# Mutating a minibinder against a SeqA N-terminal domain-containing protein

A phenylalanine in a loop was the most distinctive residue of the site on the target, the negative modulator of initiation of replication SeqA N-terminal domain-containing protein from Ancylobacter. All structures and binding effects here were computed, so they are plausible estimates rather than measurements.

Target sequence: MSRYESIKIDLAVYKAIIAEKQSFSETPNSILRRLLNIDINKFNVEKRINDEKSWVSKEITLPHGTRFKTIYNKKEYEGSIVNGEWNLNGSNFSSPSAAISSVAKTKSGKRTNLNGWNYWMIMIPGTDKWRGLDEMRKRTVTLEDLD

Starting binder, 93 residues: GEEEIKKELKRFAKKIEKGELKEYKKDPSEENKQKLFNEFKKLMLVIIEYLDPEQIEYAYQSFEAGIINGGGNILQNILRLLPELLKMIKKNL

Predicted complex (target, then binder):
């Protein structure tokens, strides 16, 4: 069982640490252990210490902390991607359709089978703009889009 | 400046499309995945000074997830990331 400590570092130190990253699986901690020559003589390889997984679909990726929202029957619902799952109202769902179906009921209280890709607005961490989930997956991008 | 960043984003995209991504599609081994990482790291080293930590994490997570998501759209997963990175960089210039 690993015990972790927190230290305050400035942005320049953080960027220098990440600049030393050598694989997708390295974390800031494993980078520092390598740079500081902290010897791990056991055969065990330390797993990624950050369990903040992205939600992954065929076409897009939503990182941990992505916010999502919708308005359904005049009520606003907001949740976030937590460790690769759609967290809404204290429950985790594996897809946007499961998430929207959890709050979308008829007047009689029956659940409806909705295509969640059509309902959610998404805000990626570190950005300040809400974008439609369906729009994000349908957009075809070329190099000219960088101009 | 901004023009240099755009040029590097385009160079990265062309490089992987014709090289490392093509090889990864043929053989999705850890070795070929590492080659894709190495090319992305070259790009990140150029742009990292214009990103905050949350954006840096987003970039690496999204690139890896775009590769792992498989299917016929790996290139589009990667290409969708590049305009988002450019927006983040412009916001911090």
């Amino acid at each position: 069982m690993s015990r972790y400590e927190s230290i305050k570092i400035d942005l320049a130190v953080y960027k220098a640490i990440i600049a030393e990253k050598q694989s997708f699986s390295e974390t800031p901690n494993s980078i520092l252990r390598r740079l500081l020559n902290i010897d791990i003589n056991k055969f065990n390889v330390e797993k990624r210490i950050n369990d903040e997984k992205s939600w992954v679909s065929k076409e897009i990726t939503l990182p941990h902390g992505t916010r999502f929202k919708t308005i359904y029957n005049k009520k606003e619902y907001e949740g976030s991607i937590v460790n690769g799952e759609w967290n809404l109202n204290g429950s985790n769902f594996s897809s946007p359709s499961a998430a929207i179906s959890s709050v979308a009921k008829t007047k009689s209280g029956k659940r409806t089978n909705l295509n969640g890709w059509n309902y959610w607005m998404i805000m990626i961490p570190g950005t300040d703009k809400w974008r439609g989930l369906d729009e994000m997956r349908k957009r075809t991008v070329t190099l000219e889009d960088l101009d | 400046g901004e023009e240099e960043i755009k040029k590097e984003l385009k160079r990265f995209a062309k490089k992987i499309e014709k090289g490392e991504l093509k090889e990864y599609k043929k053989d999705p081994s850890e070795e070929n995945k590492q080659k894709l990482f190495n090319e992305f790291k070259k790009l990140m080293l150029v742009i990292i000074e214009y990103l905050d930590p949350e954006q840096i994490e987003y970039a690496y997570q999204s690139f890896e997830a775009g590769i792992i998501n498989g299917g016929g759209n790996i290139l589009q997963n990667i290409l969708r990331l590049l305009p988002e990175l450019l927006k983040m960089i412009k916001k911090n210039l």

In each round, a script mutated the incumbent, the best binder so far.

## The central target loop and the flanking arginines

Round 1 tested A65->G/G70->H, in binder helix 3 and the following loop, and predicted binding became far stronger. The starting design had no reliable docking position. In the mutant, G65 only grazed target V56 and T61, and H70 found no stable partner, so direct contacts did not explain the gain. The pair became the incumbent.

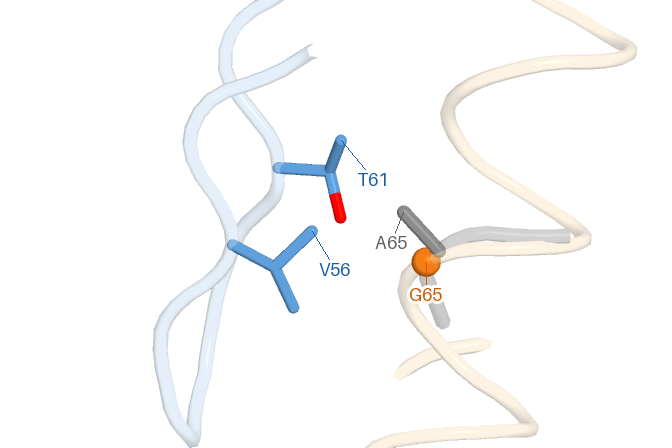
A65->G beside target V56 and T61, with the old side chain gray, the new one orange and target residues blue. Dashes in these pictures mark polar contacts in a single prediction; the text counts only contacts that most of the models share.

In round 2, our model estimated that K14->Y/E84->D left binding about unchanged. In helix 1, tyrosine lost the lysine's packing against target L143. In helix 4, the shorter aspartate kept a salt bridge to target R131 but lost the one to R139. Those contacts appeared dispensable at this stage, and the incumbent stayed.

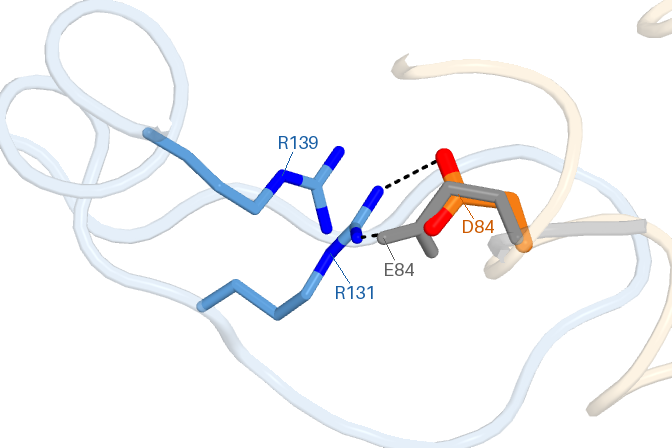
E84->D with target R131 and R139.

With K41->H/N77->H in round 3, computed binding came out stronger than for the incumbent. In helix 2, H41 preserved the backbone hydrogen bonds to target A19 and K21 and added packing against both. In helix 4, H77 kept the asparagine's contacts with target K58 and E59, packed against I60 and hydrogen-bonded to T61. Histidine offers a flat face as well as polar nitrogens, which may have suited both sites. Both mutations were retained.

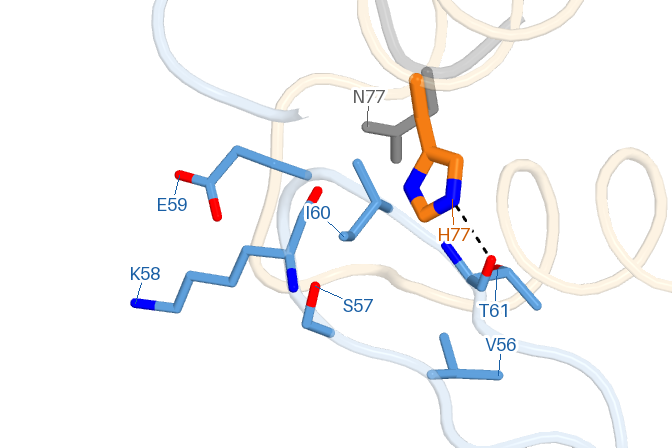
N77->H with target V56, S57, K58, E59, I60 and T61.

## Backbone contacts and the target's first helix

Round 4 introduced H41->K/G72->D/K87->D, and the binder was predicted to bind far less strongly. Restoring lysine 41 kept the hydrogen bonds but removed the packing on target A19 and K21. D72, in the loop before helix 4, had no stable partner. In helix 4, D87 replaced a like-charge approach to target R131 with salt bridges to K129 and R131, yet this apparent improvement did not rescue the variant. It was discarded.

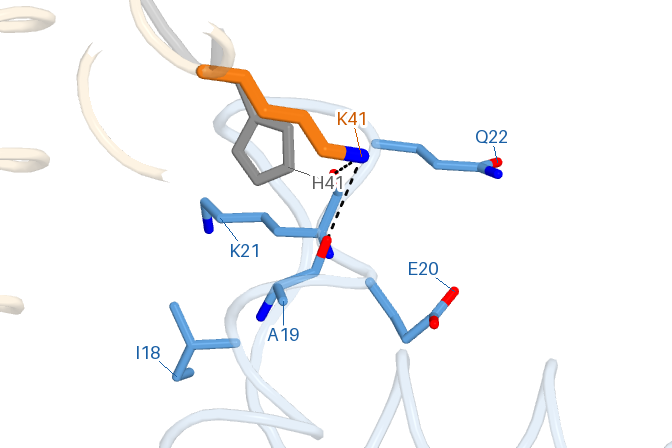
H41->K with target I18, A19, E20, K21 and Q22.

For round 5, the model estimated that Q76->R/L86->Y, both in helix 4, diminished binding. Q76 had packed against target T140 and V141 and hydrogen-bonded to the V141 backbone, whereas arginine bonded only to the backbone of R137. Y86 scarcely reached target L146, against which leucine had packed. Either larger side chain may have fitted poorly, and neither was kept.

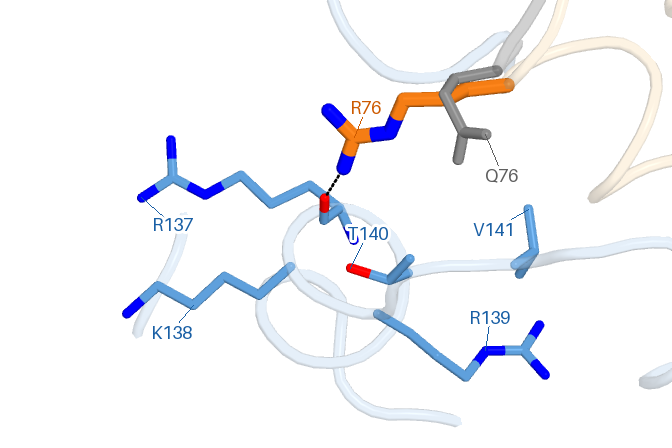
Q76->R with target R137, K138, R139, T140 and V141.

With E64->Y alone in round 6, modelled binding was weaker than for the incumbent. Both glutamate and tyrosine at this helix 3 position packed against target F24, so the contacts did not explain the loss. An aromatic neighbor for F24 was apparently no advantage here, and E64 stayed.

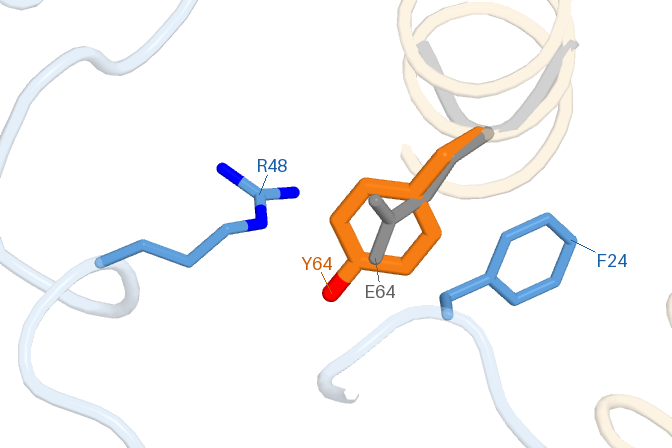
E64->Y with target F24 and R48.

Round 7 applied I48->F/G72->T, which was expected to make the binder bind less strongly. In helix 2, phenylalanine kept the backbone hydrogen bond to target K15, but its packing moved from K15 and I18 to I18 and A19. Neighboring binder E49 lost its own bond to K15, perhaps because the ring crowded the helices. T72 lost the glycine's slight contact with target K58. The pair was dropped.

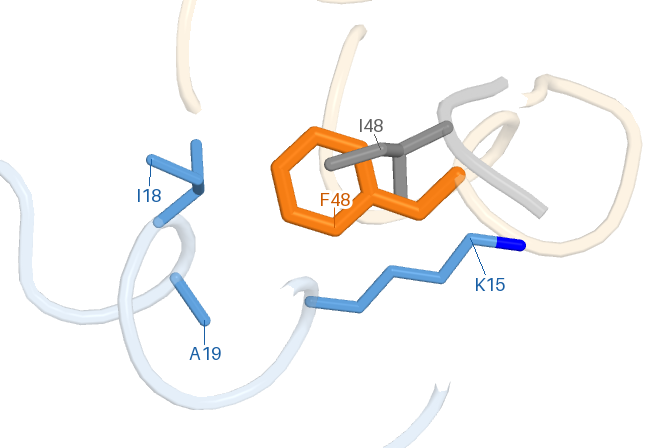
I48->F with target K15, I18 and A19.

## The target's proline-glycine turn

In round 8, the model estimated that E54->N/L79->Q sharply diminished binding. In helix 3, E54 had packed against target P125 and G126 and hydrogen-bonded to the G126 backbone; the shorter asparagine retained only the G126 packing. In helix 4, polar Q79 lost the leucine's hydrophobic packing against target V141. Either loss could have contributed, and the incumbent was unchanged.

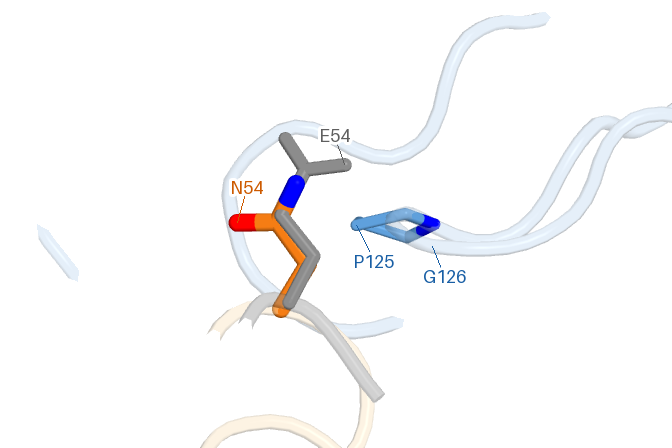
E54->N with target P125 and G126.

With E54->Q/I67->V in round 9, predicted binding was about equal to the incumbent's. Glutamine, as long as glutamate but neutral, reproduced its contacts with target P125 and G126. Together with round 8, this suggested that reach mattered more than charge at position 54. The smaller V67, in helix 3, lost contact with target F24 at little apparent cost. Neither mutation was carried forward.

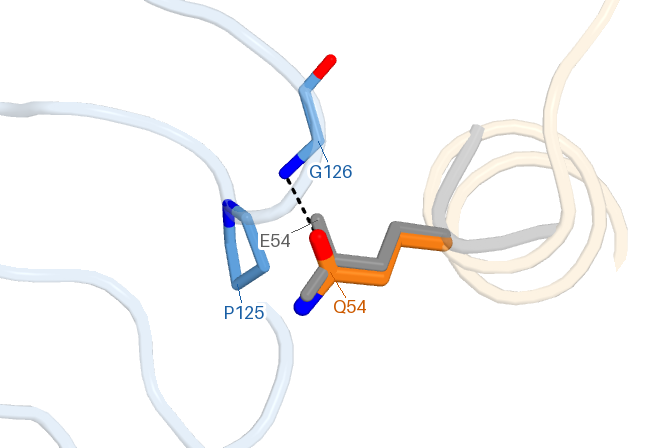
E54->Q with target P125 and G126.

## The target's tail and the helix 3 face

Round 10 made the single mutation R80->K in helix 4, and the binder was predicted to bind more strongly. Arginine had packed against target E59, R137 and V141 and hydrogen-bonded to the backbones of R137 and R139. Lysine kept the V141 packing and bonded to the backbones of E59 and R137. Its compact charged tip may have fitted better between these two target segments. K80 was retained.

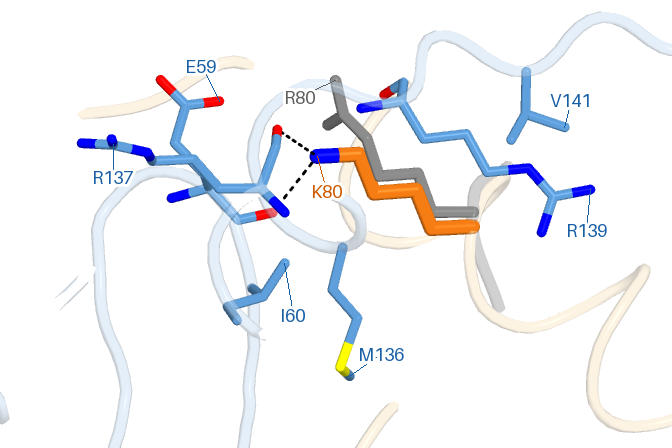
R80->K with target E59, I60, M136, R137, R139 and V141.

For round 11, the model estimated that Q61->S/P83->W boosted binding. In helix 3, serine kept the packing on target P63 but gave up hydrogen bonds to target S54 and H64. In helix 4, tryptophan packed against target R139, V141 and D145, where proline had met R139, V141 and L146. A broad ring and the removal of a helix-straining proline were plausible benefits, although neither mutation was tested alone. Both entered the incumbent.

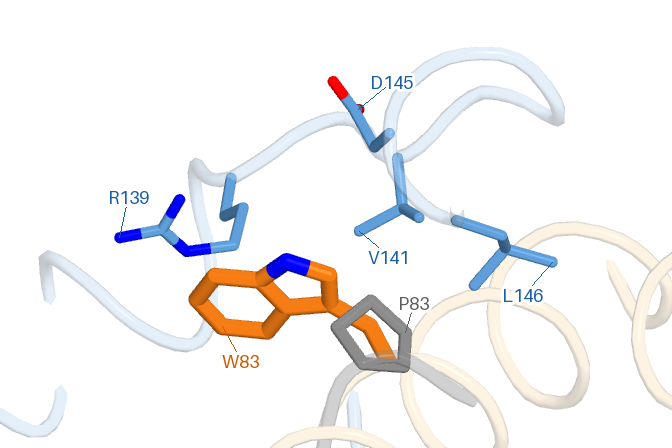
P83->W with target R139, V141, D145 and L146.

With I48->L/P53->E/S62->A in round 12, computed binding came out stronger. L48 kept the backbone bond to target K15 while shifting its packing from K15 and I18 to A19. In helix 3, E53 retained the proline's contact with target Y14 but not L11, and A62, like serine, only brushed target T61 and P63. Binder Y58 and I68 gained packing on target P125 and V56, respectively. Leucine and alanine favor helices, so subtler adjustments of the fold may have helped. All three were kept.

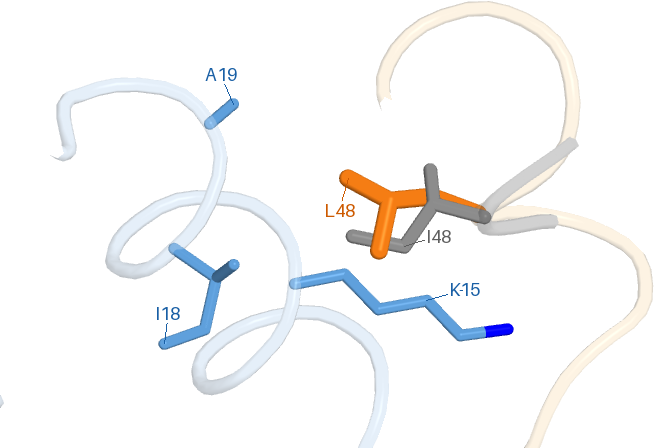
I48->L with target K15, I18 and A19.

## The phenylalanine loop and the target's C-terminus

Round 13 introduced K10->A/H41->W/L82->T, and the binder was expected to bind far less strongly. In helix 1, alanine lost the lysine's packing against target L146 and D147 and its salt bridge to D147. W41 packed against target I18 and K21 and still bonded to the A19 backbone, but no longer to that of K21. In helix 4, T82 still met target L146, while binder L86 lost it. A loosened hold on the target's tail may have contributed, and the variant was set aside.

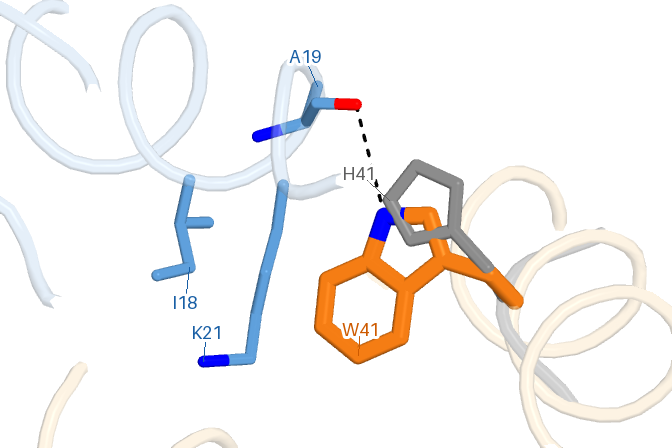
H41->W with target I18, A19 and K21.

In round 14, the model estimated that F37->Y/E64->D/H77->F greatly diminished binding. In helix 2, Y37 preserved the packing along target K21 through F24 and added a bond to the K21 backbone. The shorter D64 kept target F24 but lost a salt bridge that E64 by then formed with target R48. F77, lacking polar atoms on its ring, lost the histidine's hydrogen bonds to target S57, K58 and T61 and packed only against T61. These polar losses were the likeliest causes, and the incumbent stood.

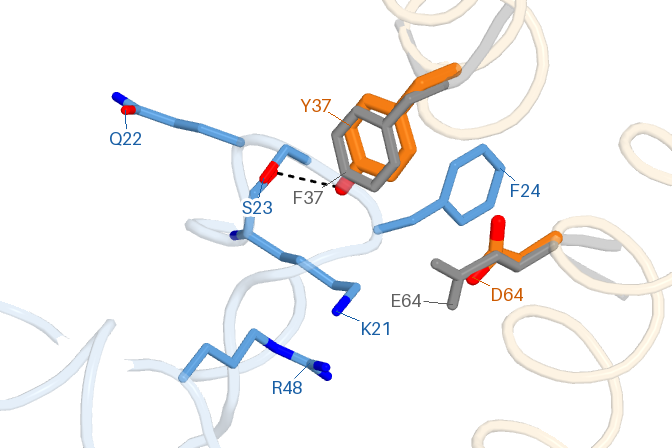
F37->Y and E64->D with target K21, Q22, S23, F24 and R48.

With K6->V/A13->R in round 15, both in helix 1, modelled binding was far weaker. V6 lost the lysine's packing on target D147, and R13 found no stable partner where alanine had grazed target L143. The binder shifted, and its K10 and K14 also lost their packing on the target's tail. The bulky arginine or the shortened position 6 may have unseated the helix. Neither was kept.

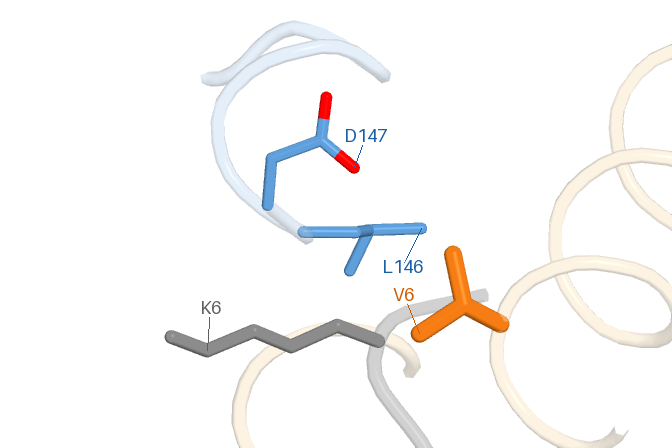
K6->V with target L146 and D147.

Round 16 tested H70->A/W83->I, and the binder was predicted to bind far less strongly. H70 had by then come to pack against target V56, whereas alanine only brushed S57 and K58. Isoleucine 83 retained target V141 and D145 but lost R139 and L146. Both mutations removed a ring and its packing, so their effects could not be separated. The pair was discarded.

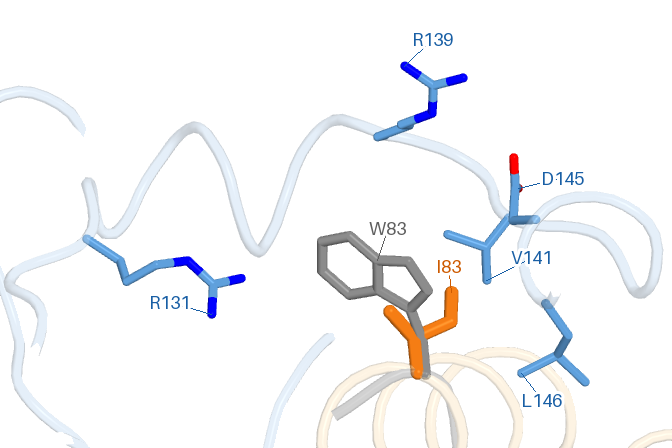
W83->I with target R131, R139, V141, D145 and L146.

## What the predictions favored

The round 12 design was the best overall, with a confidently modelled interface and far stronger predicted binding than the start. It carried K41->H/I48->L/P53->E/Q61->S/S62->A/A65->G/G70->H/N77->H/R80->K/P83->W.

Final binder: GEEEIKKELKRFAKKIEKGELKEYKKDPSEENKQKLFNEFHKLMLVILEYLDEEQIEYAYSAFEGGIINHGGNILQHILKLLWELLKMIKKNL

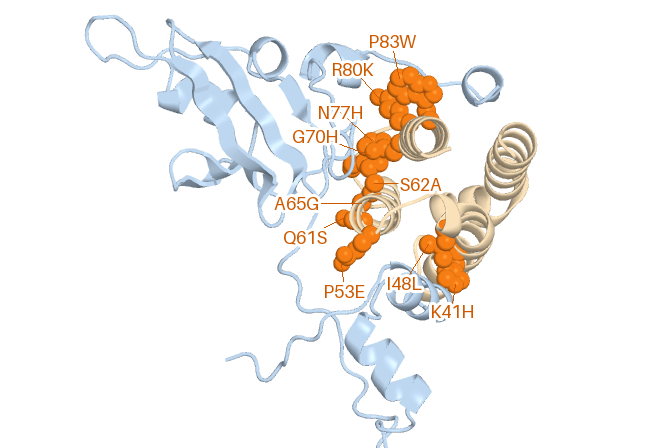
The final complex, with the target pale blue, the binder pale orange and side chains differing from the start as orange spheres.

The predictions favored covering the target's tail, V141 through D147, with hydrophobic binder residues L79, L82, W83 and L86, alongside Q76 and lysines at 6 and 10 near D147. They favored side chains that both pack and bond to the target backbone: histidine 41 at A19 and K21, histidine 77 along S57 through T61, and lysine 80 between E59 and R137. Target F24 was surrounded by binder F37, F63 and E64, the last also pairing with R48. Leucine suited position 48, and either glutamate or glutamine suited position 54. Glycine 65 and histidine 70 arrived together with the large initial gain.

The predictions disfavored tyrosine at 64 and, in combined mutations only, large aromatics at 41, 48 and 86, a nonpolar ring at 77, replacement of glycine 72, and shorter side chains at 6, 10, 54, 64, 70 and 83. Variants that weakened hydrophobic packing on target V141 or L146 were generally predicted to bind less well, and added salt bridges were no guarantee of a gain.